# Substitutions in a nanobody against a bacterial TUDOR domain protein

The target is the bacterial hypervirulence associated protein TUDOR domain-containing protein.

Target sequence, possibly a single domain: MPETNKAAFETIPVGTKVTWHYRSAIGHGTVKGVHEKGTNADNTMYSIAQHDHHPGEPAIVVHSGKALTRSE

Starting nanobody, numbered sequentially along the chain: QVQLQESGGGLVQAGGSLRLSCAASGRTSSIVIMGWFRKAPGKEREFVAAIIWSGGETYYADSVKGRFAFSRDNAKNTVYLQMNSLKPEDTAVYYCVAQVIRYTDDGDPEPDEYWGQGTQVTVSS

Backbone model:
């Protein structure tokens, strides 16, 4: 089996625009912080400021890197 | 797990002020965001304010901006919501909410949230 190079992963920078799936819609927001850098990109936890959210939704939420897609 | 206890609600006349408190206990190191929501009879629950635990940045619903101020006591696991210039439409049960990270049995982090039991705020005209 060929050895794969395991590169150090980088966190999504603060200020990056991201999207995620929730209910039947796409959430949109901006990364405000890295709460906890995990062992990989997928399990790193971020604080996200939501854009144009419904009044019943929080303005800021926590998501894992697994749930996020960079929109830019 | 995290437990949240609200206090400071009550009856106040329009134009008055109240300060809500929310004390967190349990696995408080897991807290990422503290927030307040409110529920009035016949209305959907709505976001009021939030604070990012580590950096202290605050967020407010448009309906309360300039009137409410969210703060954290750095020496305690307690947050405060100072509510000024209160209006009858601010009448609601106010809930403290913690957004936390919970680790699964496999060691994977997942978001979770805990809610307090609520404190009644009644603003009379």
């Amino acid at each position: 089996m060929p050895e794969t190079n395991k590169a150090a992963f980088e966190t999504i920078p603060v200020g990056t625009k991201v999207t995620w799936h929730y209910r039947s819609a796409i959430g949109h927001g901006t990364v405000k912080g890295v709460h906890e850098k995990g062992t990989n990109a997928d399990n790193t936890m971020y604080s996200i400021a939501q854009h144009d959210h419904h009044p019943g939704e929080p303005a800021i939420v926590v998501h894992s890197g697994k749930a996020l897609t960079r929109s830019e | 797990q995290v437990q949240l206890q609200e206090s400071g609600g009550g009856l106040v006349q329009a134009g008055g002020s109240l300060r809500l408190s929310c004390a967190a206990s349990g696995r408080t190191s897991s807290i990422v965001i503290m927030g307040w929501f409110r529920k009035a009879p016949g209305k959907e629950r709505e976001f009021v304010a939030a604070i990012i635990w580590s950096g202290g940045e605050t967020y407010y619903a448009d309906s309360v901006k300039g009137r409410f101020a969210f703060s954290r006591d750095n020496a305690k696991n307690t947050v405060y919501l100072q509510m000024n210039s209160l209006k009858p439409e601010d009448t609601a049960v106010y809930y403290c909410v913690a957004q936390v990270i919970r680790y699964t049995d496999d060691g994977d982090p997942e978001p979770d949230e805990y809610w307090g039991q609520g404190t009644q705020v009644t603003v009379s005209s």

All structures and binding outcomes here come from computation, and none has been measured.

## Design 1: E57K and Y103T

With E57K in CDR2 and Y103T in CDR3, the modelled interface deteriorates sharply. In the parent (the best design so far), Glu57 forms a salt bridge with target Lys32, and Tyr103 hydrogen-bonds to target Glu36. The variant cannot be placed reliably. Charge repulsion and threonine's short reach are both plausible causes.

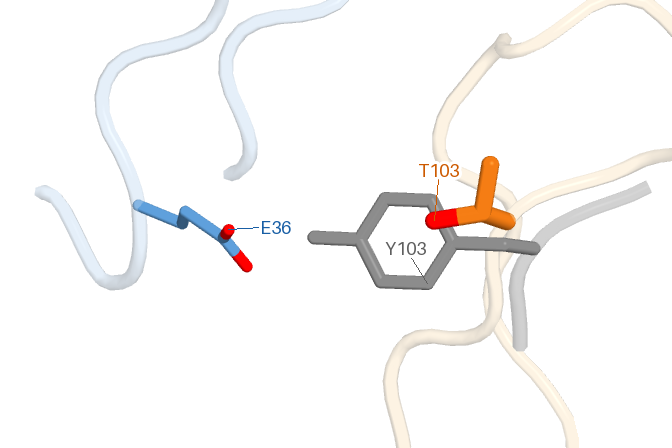
Y103T near target Glu36, overlaid on the parent's pose, with the old side chain gray, the new one orange and target residues blue. These views use one predicted model apiece and draw its polar contacts as dashes; only those that persist from model to model count as bonds in the text.

## Design 2: P111T

P111T in CDR3 also makes the modelled interface deteriorate severely. The parent's Pro111 rests against target Met45 and Val62, whereas the variant has no dependable binding mode. A hydroxyl group may suit this nonpolar patch poorly.

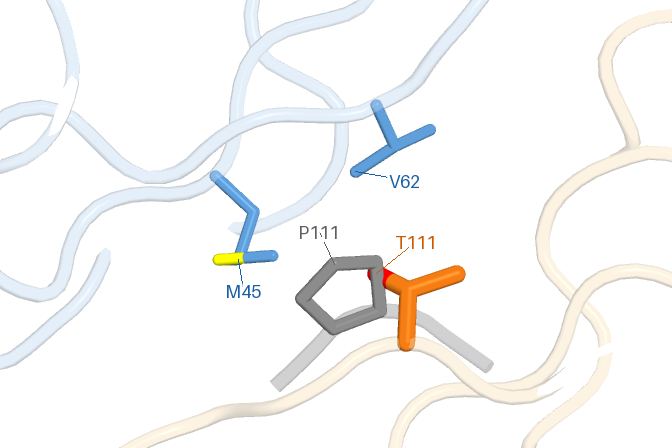
P111T beside target Met45 and Val62.

## Design 3: Q99H and I101V

The modelled interface deteriorates with the CDR3 pair Q99H and I101V. Binder Gln99 hydrogen-bonds to the target backbone at Ile60 and Val62, but histidine only grazes Val62. Binder Val101 still meets target His35 and Met45, while Tyr103 trades its hydrogen bond to target Glu36 for contact with Lys37 and Gly38. Either substitution could be responsible.

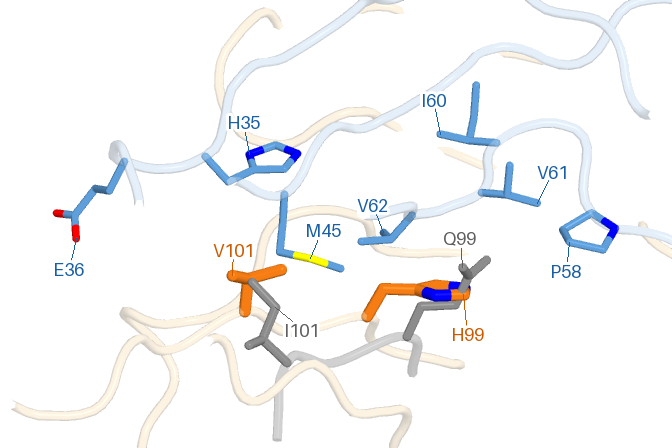
Q99H and I101V among target residues including His35, Met45, Ile60 and Val62.

## Design 4: I33V and G55S

Combining I33V in CDR1 with G55S in CDR2 improves the modelled interface. Binder Ile33 spans target Ile60, Val61 and Val62, while the shorter valine keeps only Ile60. Binder position 55 makes no stable contact before or after.

Elsewhere, binder Ile52 gains target Lys32, Phe47 loses target Pro58, and Gln99 loses its hydrogen bond to target Val62. These contacts do not readily explain the gain, and neither substitution can be credited alone. This design becomes the parent.

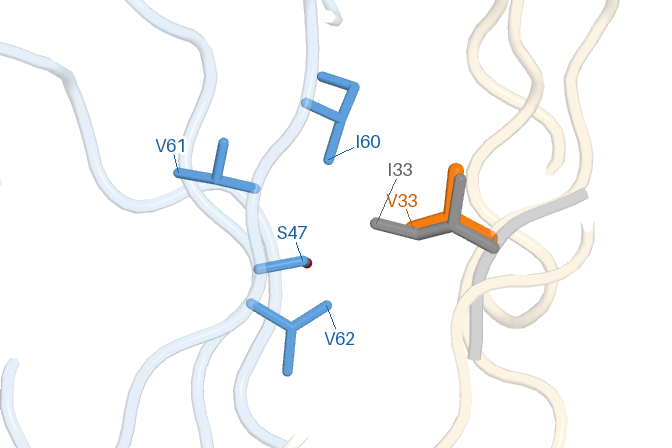
I33V with target Ser47, Ile60, Val61 and Val62.

## Design 5: A50Y

After A50Y in CDR2, the modelled interface deteriorates greatly. Binder Ala50 only brushes target Ile60, which might suggest room to grow, yet the tyrosine variant finds no convincing placement. The ring is probably too large for the space.

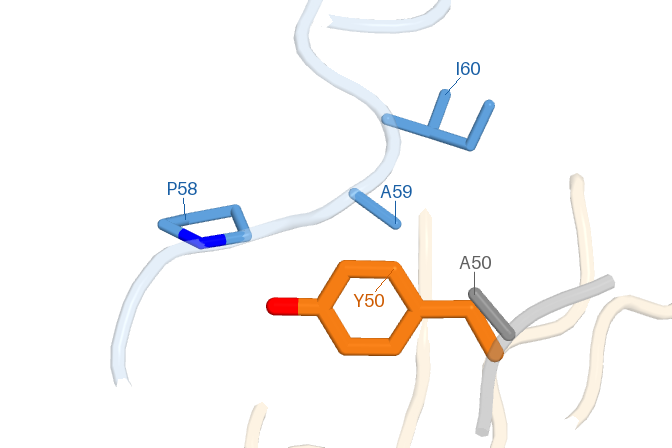
A50Y near target Pro58, Ala59 and Ile60.

## Design 6: I101K and P111E

I101K and P111E in CDR3 bring a steep deterioration in the modelled interface. The parent's Ile101 lies against target Glu36 and Met45, and its Pro111 against target Met45 and Val62. No reliable complex emerges, possibly because burying charges around the methionine means stripping away their water.

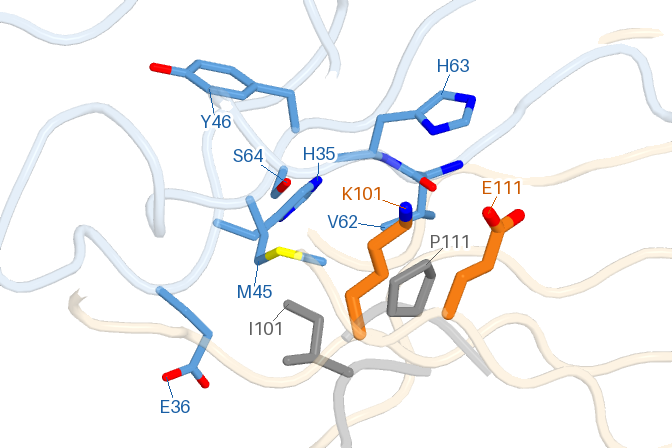
I101K and P111E on the parent's pose, near target His35, Glu36, Met45 and Val62.

## Design 7: P111A

P111A leaves the modelled interface essentially unchanged. Alanine keeps proline's contact with target Val62 but loses Met45, and binder Gln99 now also leans on target Val62. The proline ring therefore seems dispensable here, though the parent keeps it.

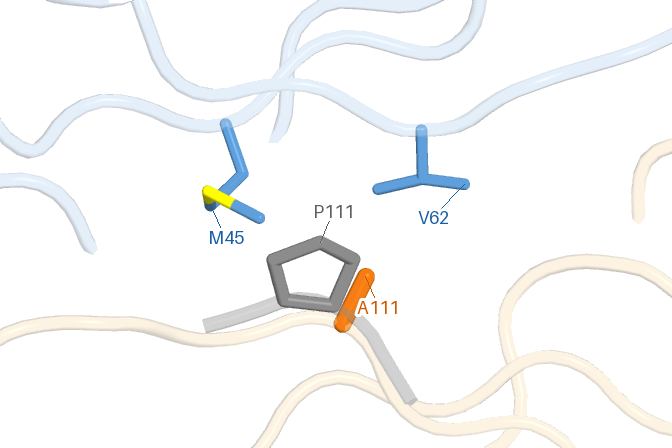
P111A next to target Met45 and Val62.

## Design 8: Q99W and E110F

The modelled interface holds about level with Q99W and E110F in CDR3. Binder position 99 swaps a hydrogen bond to the backbone of target Ile60 for packing against target Pro58, which binder Phe47 also regains. Binder position 110 only skims target Met45 with either side chain. New packing may offset the lost bond, but neither substitution is carried forward.

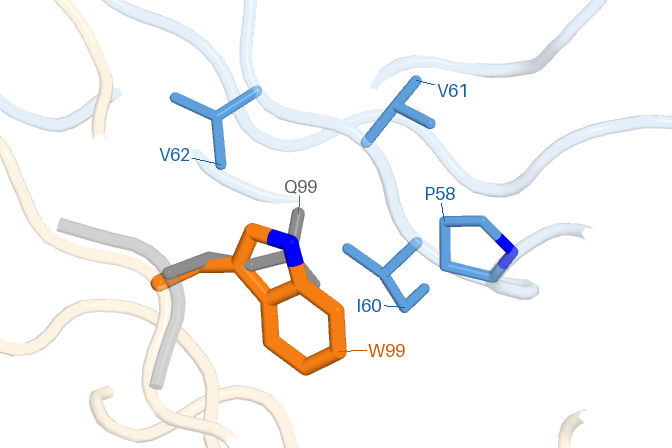
Q99W with target Pro58, Ile60, Val61 and Val62.

## Design 9: P111L

P111L makes no appreciable difference to the modelled interface and is not kept. Like alanine, leucine retains target Val62 and gives up Met45. Binder Phe47, Ile52 and Tyr103 gain packing, while Gln99 loses its hydrogen bond to target Ile60. The site appears to accept aliphatic side chains of different sizes.

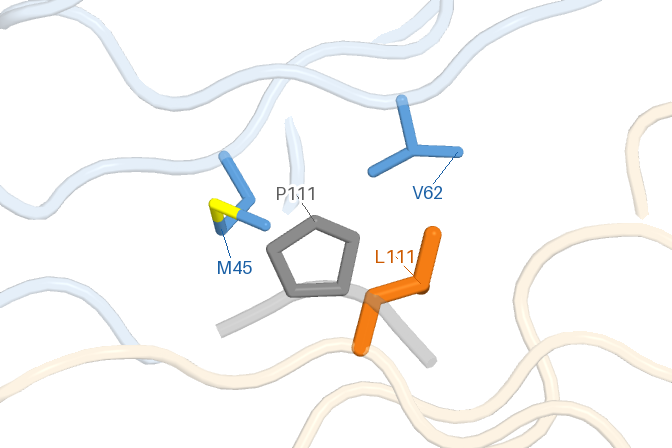
P111L alongside target Met45 and Val62.

## Design 10: S54G and Y59F

With S54G and Y59F in CDR2, the modelled interface stays much the same, and the parent stands. Glycine drops serine's faint contact with target His35. Phenylalanine preserves tyrosine's packing against target Ala49 and Ile60 and adds Lys32, suggesting that the hydroxyl contributes little.

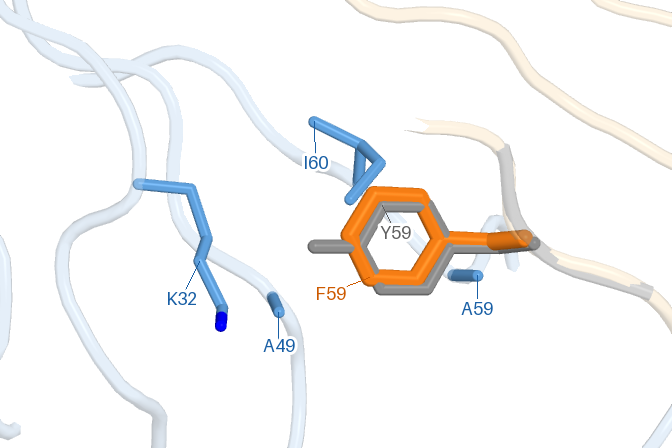
Y59F amid target Lys32, Ala49, Ala59 and Ile60.

## Design 11: V33A and Y59R

The modelled interface deteriorates drastically under V33A in CDR1 and Y59R in CDR2. Both parent residues cover target Ile60, and Tyr59 also reaches target Ala49. The variant's position is uncertain, but shrinking one side chain and charging the other plausibly breaks up this hydrophobic cluster.

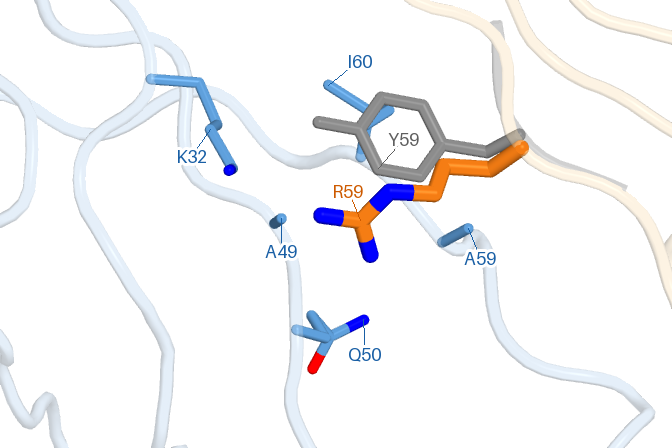
Y59R with nearby target residues including Lys32, Ala49 and Ile60.

## Design 12: V32D and P109N

V32D in CDR1 and P109N in CDR3 cause the modelled interface to deteriorate heavily. In the parent, Val32 contacts target His35 and Val62, and Pro109 contacts target Asn43 and Met45. The variant yields no trustworthy arrangement. Both substitutions put polar groups where nonpolar ones pack, and losing proline may also loosen the loop.

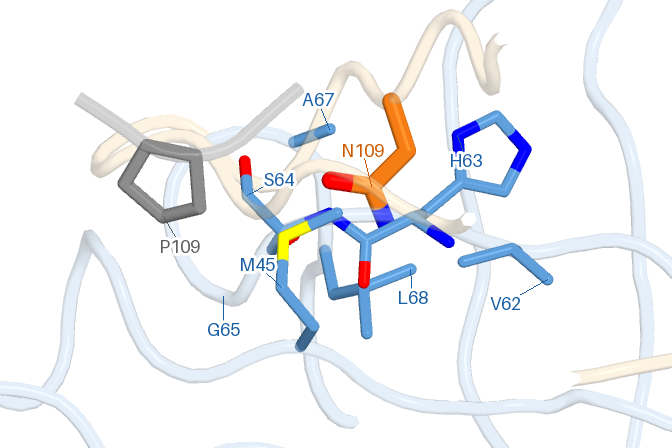
P109N on the parent's pose, with target residues including Met45, Val62 and Ser64.

## Design 13: T104D

With T104D in CDR3, the modelled interface improves. Neither threonine nor aspartate touches the target consistently, but binder Phe47 gains target His53 and Ile101 gains target Val62. The effect is presumably indirect, perhaps through loop shape or longer-range electrostatics. This design becomes the parent.

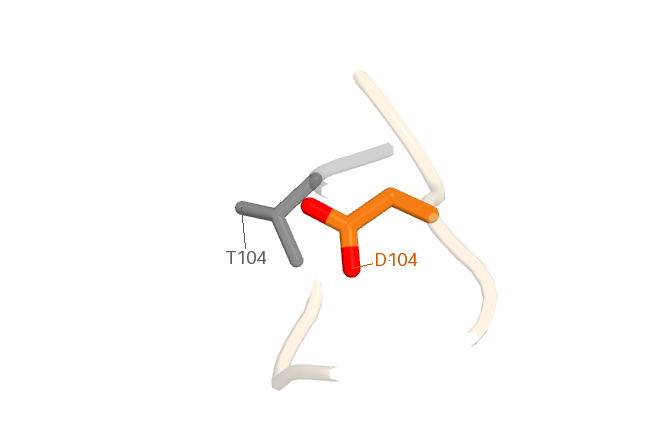
T104D with the old binder laid onto the new pose and no target residue close enough to draw.

## Design 14: P109Q and P111F

Introducing P109Q and P111F into CDR3 makes the modelled interface deteriorate sharply. Binder position 109 keeps target Met45 but loses Asn43, and position 111 keeps target Val62 but loses Met45. Binder Phe47 also parts from target His53. Alanine and leucine at 111 lose the same methionine contact harmlessly, so the cause more likely lies in phenylalanine's bulk, the change at 109, or both.

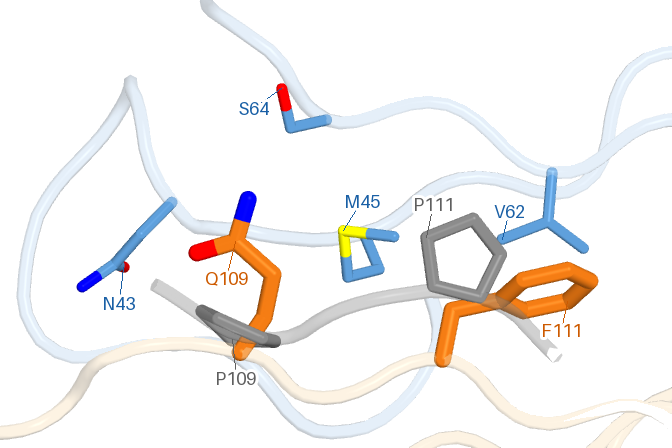
P109Q and P111F near target Asn43, Met45, Val62 and Ser64.

## Design 15: I101V

The modelled interface deteriorates with I101V alone. The parent's Ile101 bridges target His35, Met45 and Val62, while valine, a carbon shorter, reaches only Met45. Binder Tyr103 gains contact with target Gly38 and a hydrogen bond to the Met45 backbone, apparently too little to compensate.

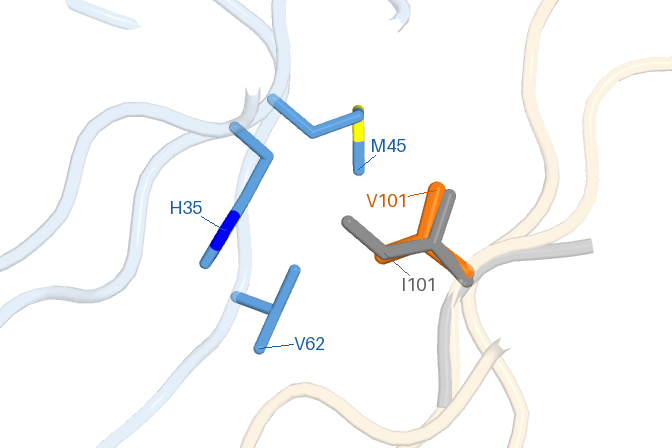
I101V with target His35, Met45 and Val62.

## Design 16: I101V and D108E

When I101V is paired with D108E in CDR3, the modelled interface again deteriorates relative to the parent. Valine once more holds only target Met45, and glutamate loses aspartate's glancing contact with target Asn43. Binder Tyr103 and Gly107 now hydrogen-bond to that asparagine, but Pro111 loses target Val62. The new bonds do not seem to replace the missing hydrophobic packing.

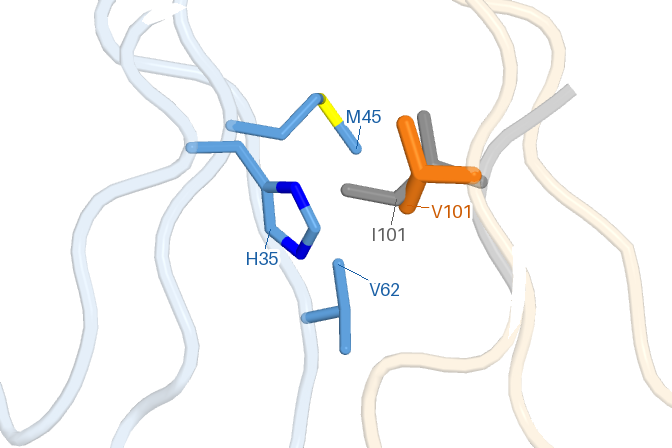
I101V in the paired variant, beside target His35, Met45 and Val62.

## Design 17: I52T and E57Q

I52T and E57Q in CDR2 produce a large deterioration in the modelled interface. The parent's Ile52 sits against target Lys32 and Ile60, and its Glu57 pairs with the same lysine. The variant cannot be positioned with confidence, perhaps because it gives up nonpolar surface and charge attraction together.

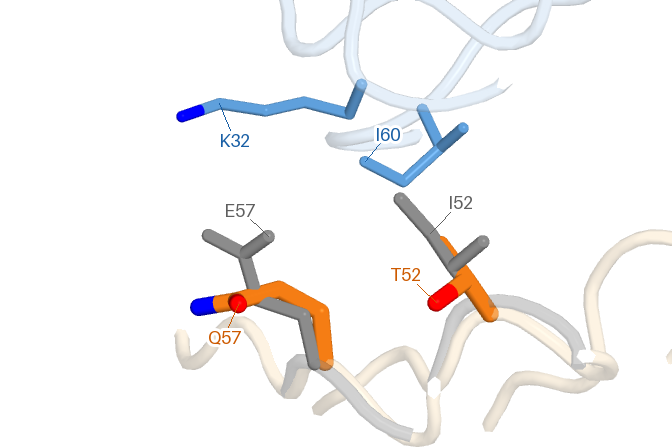
I52T and E57Q on the parent's pose, with target Lys32 and Ile60.

## Design 18: E57Q

With E57Q by itself, the modelled interface deteriorates. The salt bridge to target Lys32 fades to a marginal contact, and binder Phe47 loses target His53. Glutamine is about the size of glutamate, so the charge probably matters. The steeper decline in design 17 suggests that I52T adds a cost of its own.

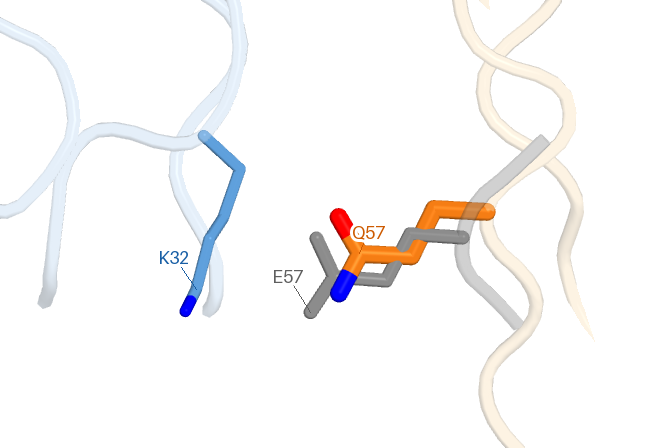
E57Q beside target Lys32.

## What this target wants from a binder

The best overall is design 13, carrying I33V, G55S and T104D. Its modelled interface is greatly improved over the start, although the prediction is only moderately confident.

Final sequence: QVQLQESGGGLVQAGGSLRLSCAASGRTSSIVVMGWFRKAPGKEREFVAAIIWSSGETYYADSVKGRFAFSRDNAKNTVYLQMNSLKPEDTAVYYCVAQVIRYDDDGDPEPDEYWGQGTQVTVSS

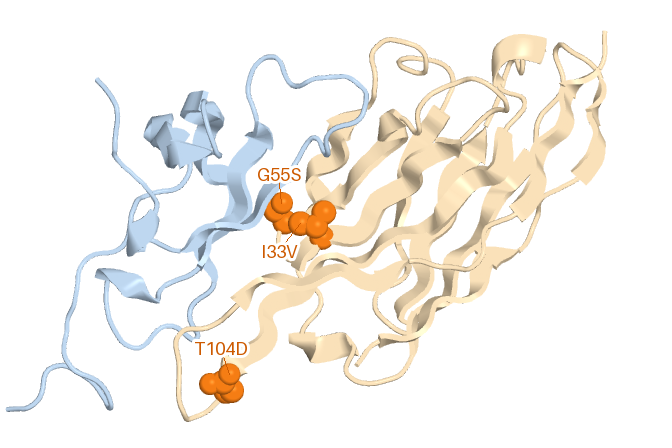
The final complex, with the target pale blue, the binder pale orange and the side chains of I33V, G55S and T104D as orange spheres.

The predictions favor nonpolar cover over the target's strands. Binder Val33, Ile52 and an aromatic ring at 59 surround target Ile60, whose backbone hydrogen-bonds with binder Gln99. Binder Val32, Ile101, Pro109 and Pro111 cover the patch formed by target His35, Met45 and Val62. Isoleucine is preferred to valine at 101, while 111 tolerates alanine or leucine.

They also favor a negative charge at binder position 57, facing target Lys32, and aspartate over threonine at 104, which makes no steady contact. Framework Phe37 and Phe47 lie along the target loop from His53 to Ala59, though no substitution tests them.

The predictions disfavor removing the charge at binder position 57, a large ring at 50 and threonine at 111. Polar or charged replacements at 32, 52, 59, 101 and 109 also look best avoided, although that evidence comes from paired substitutions.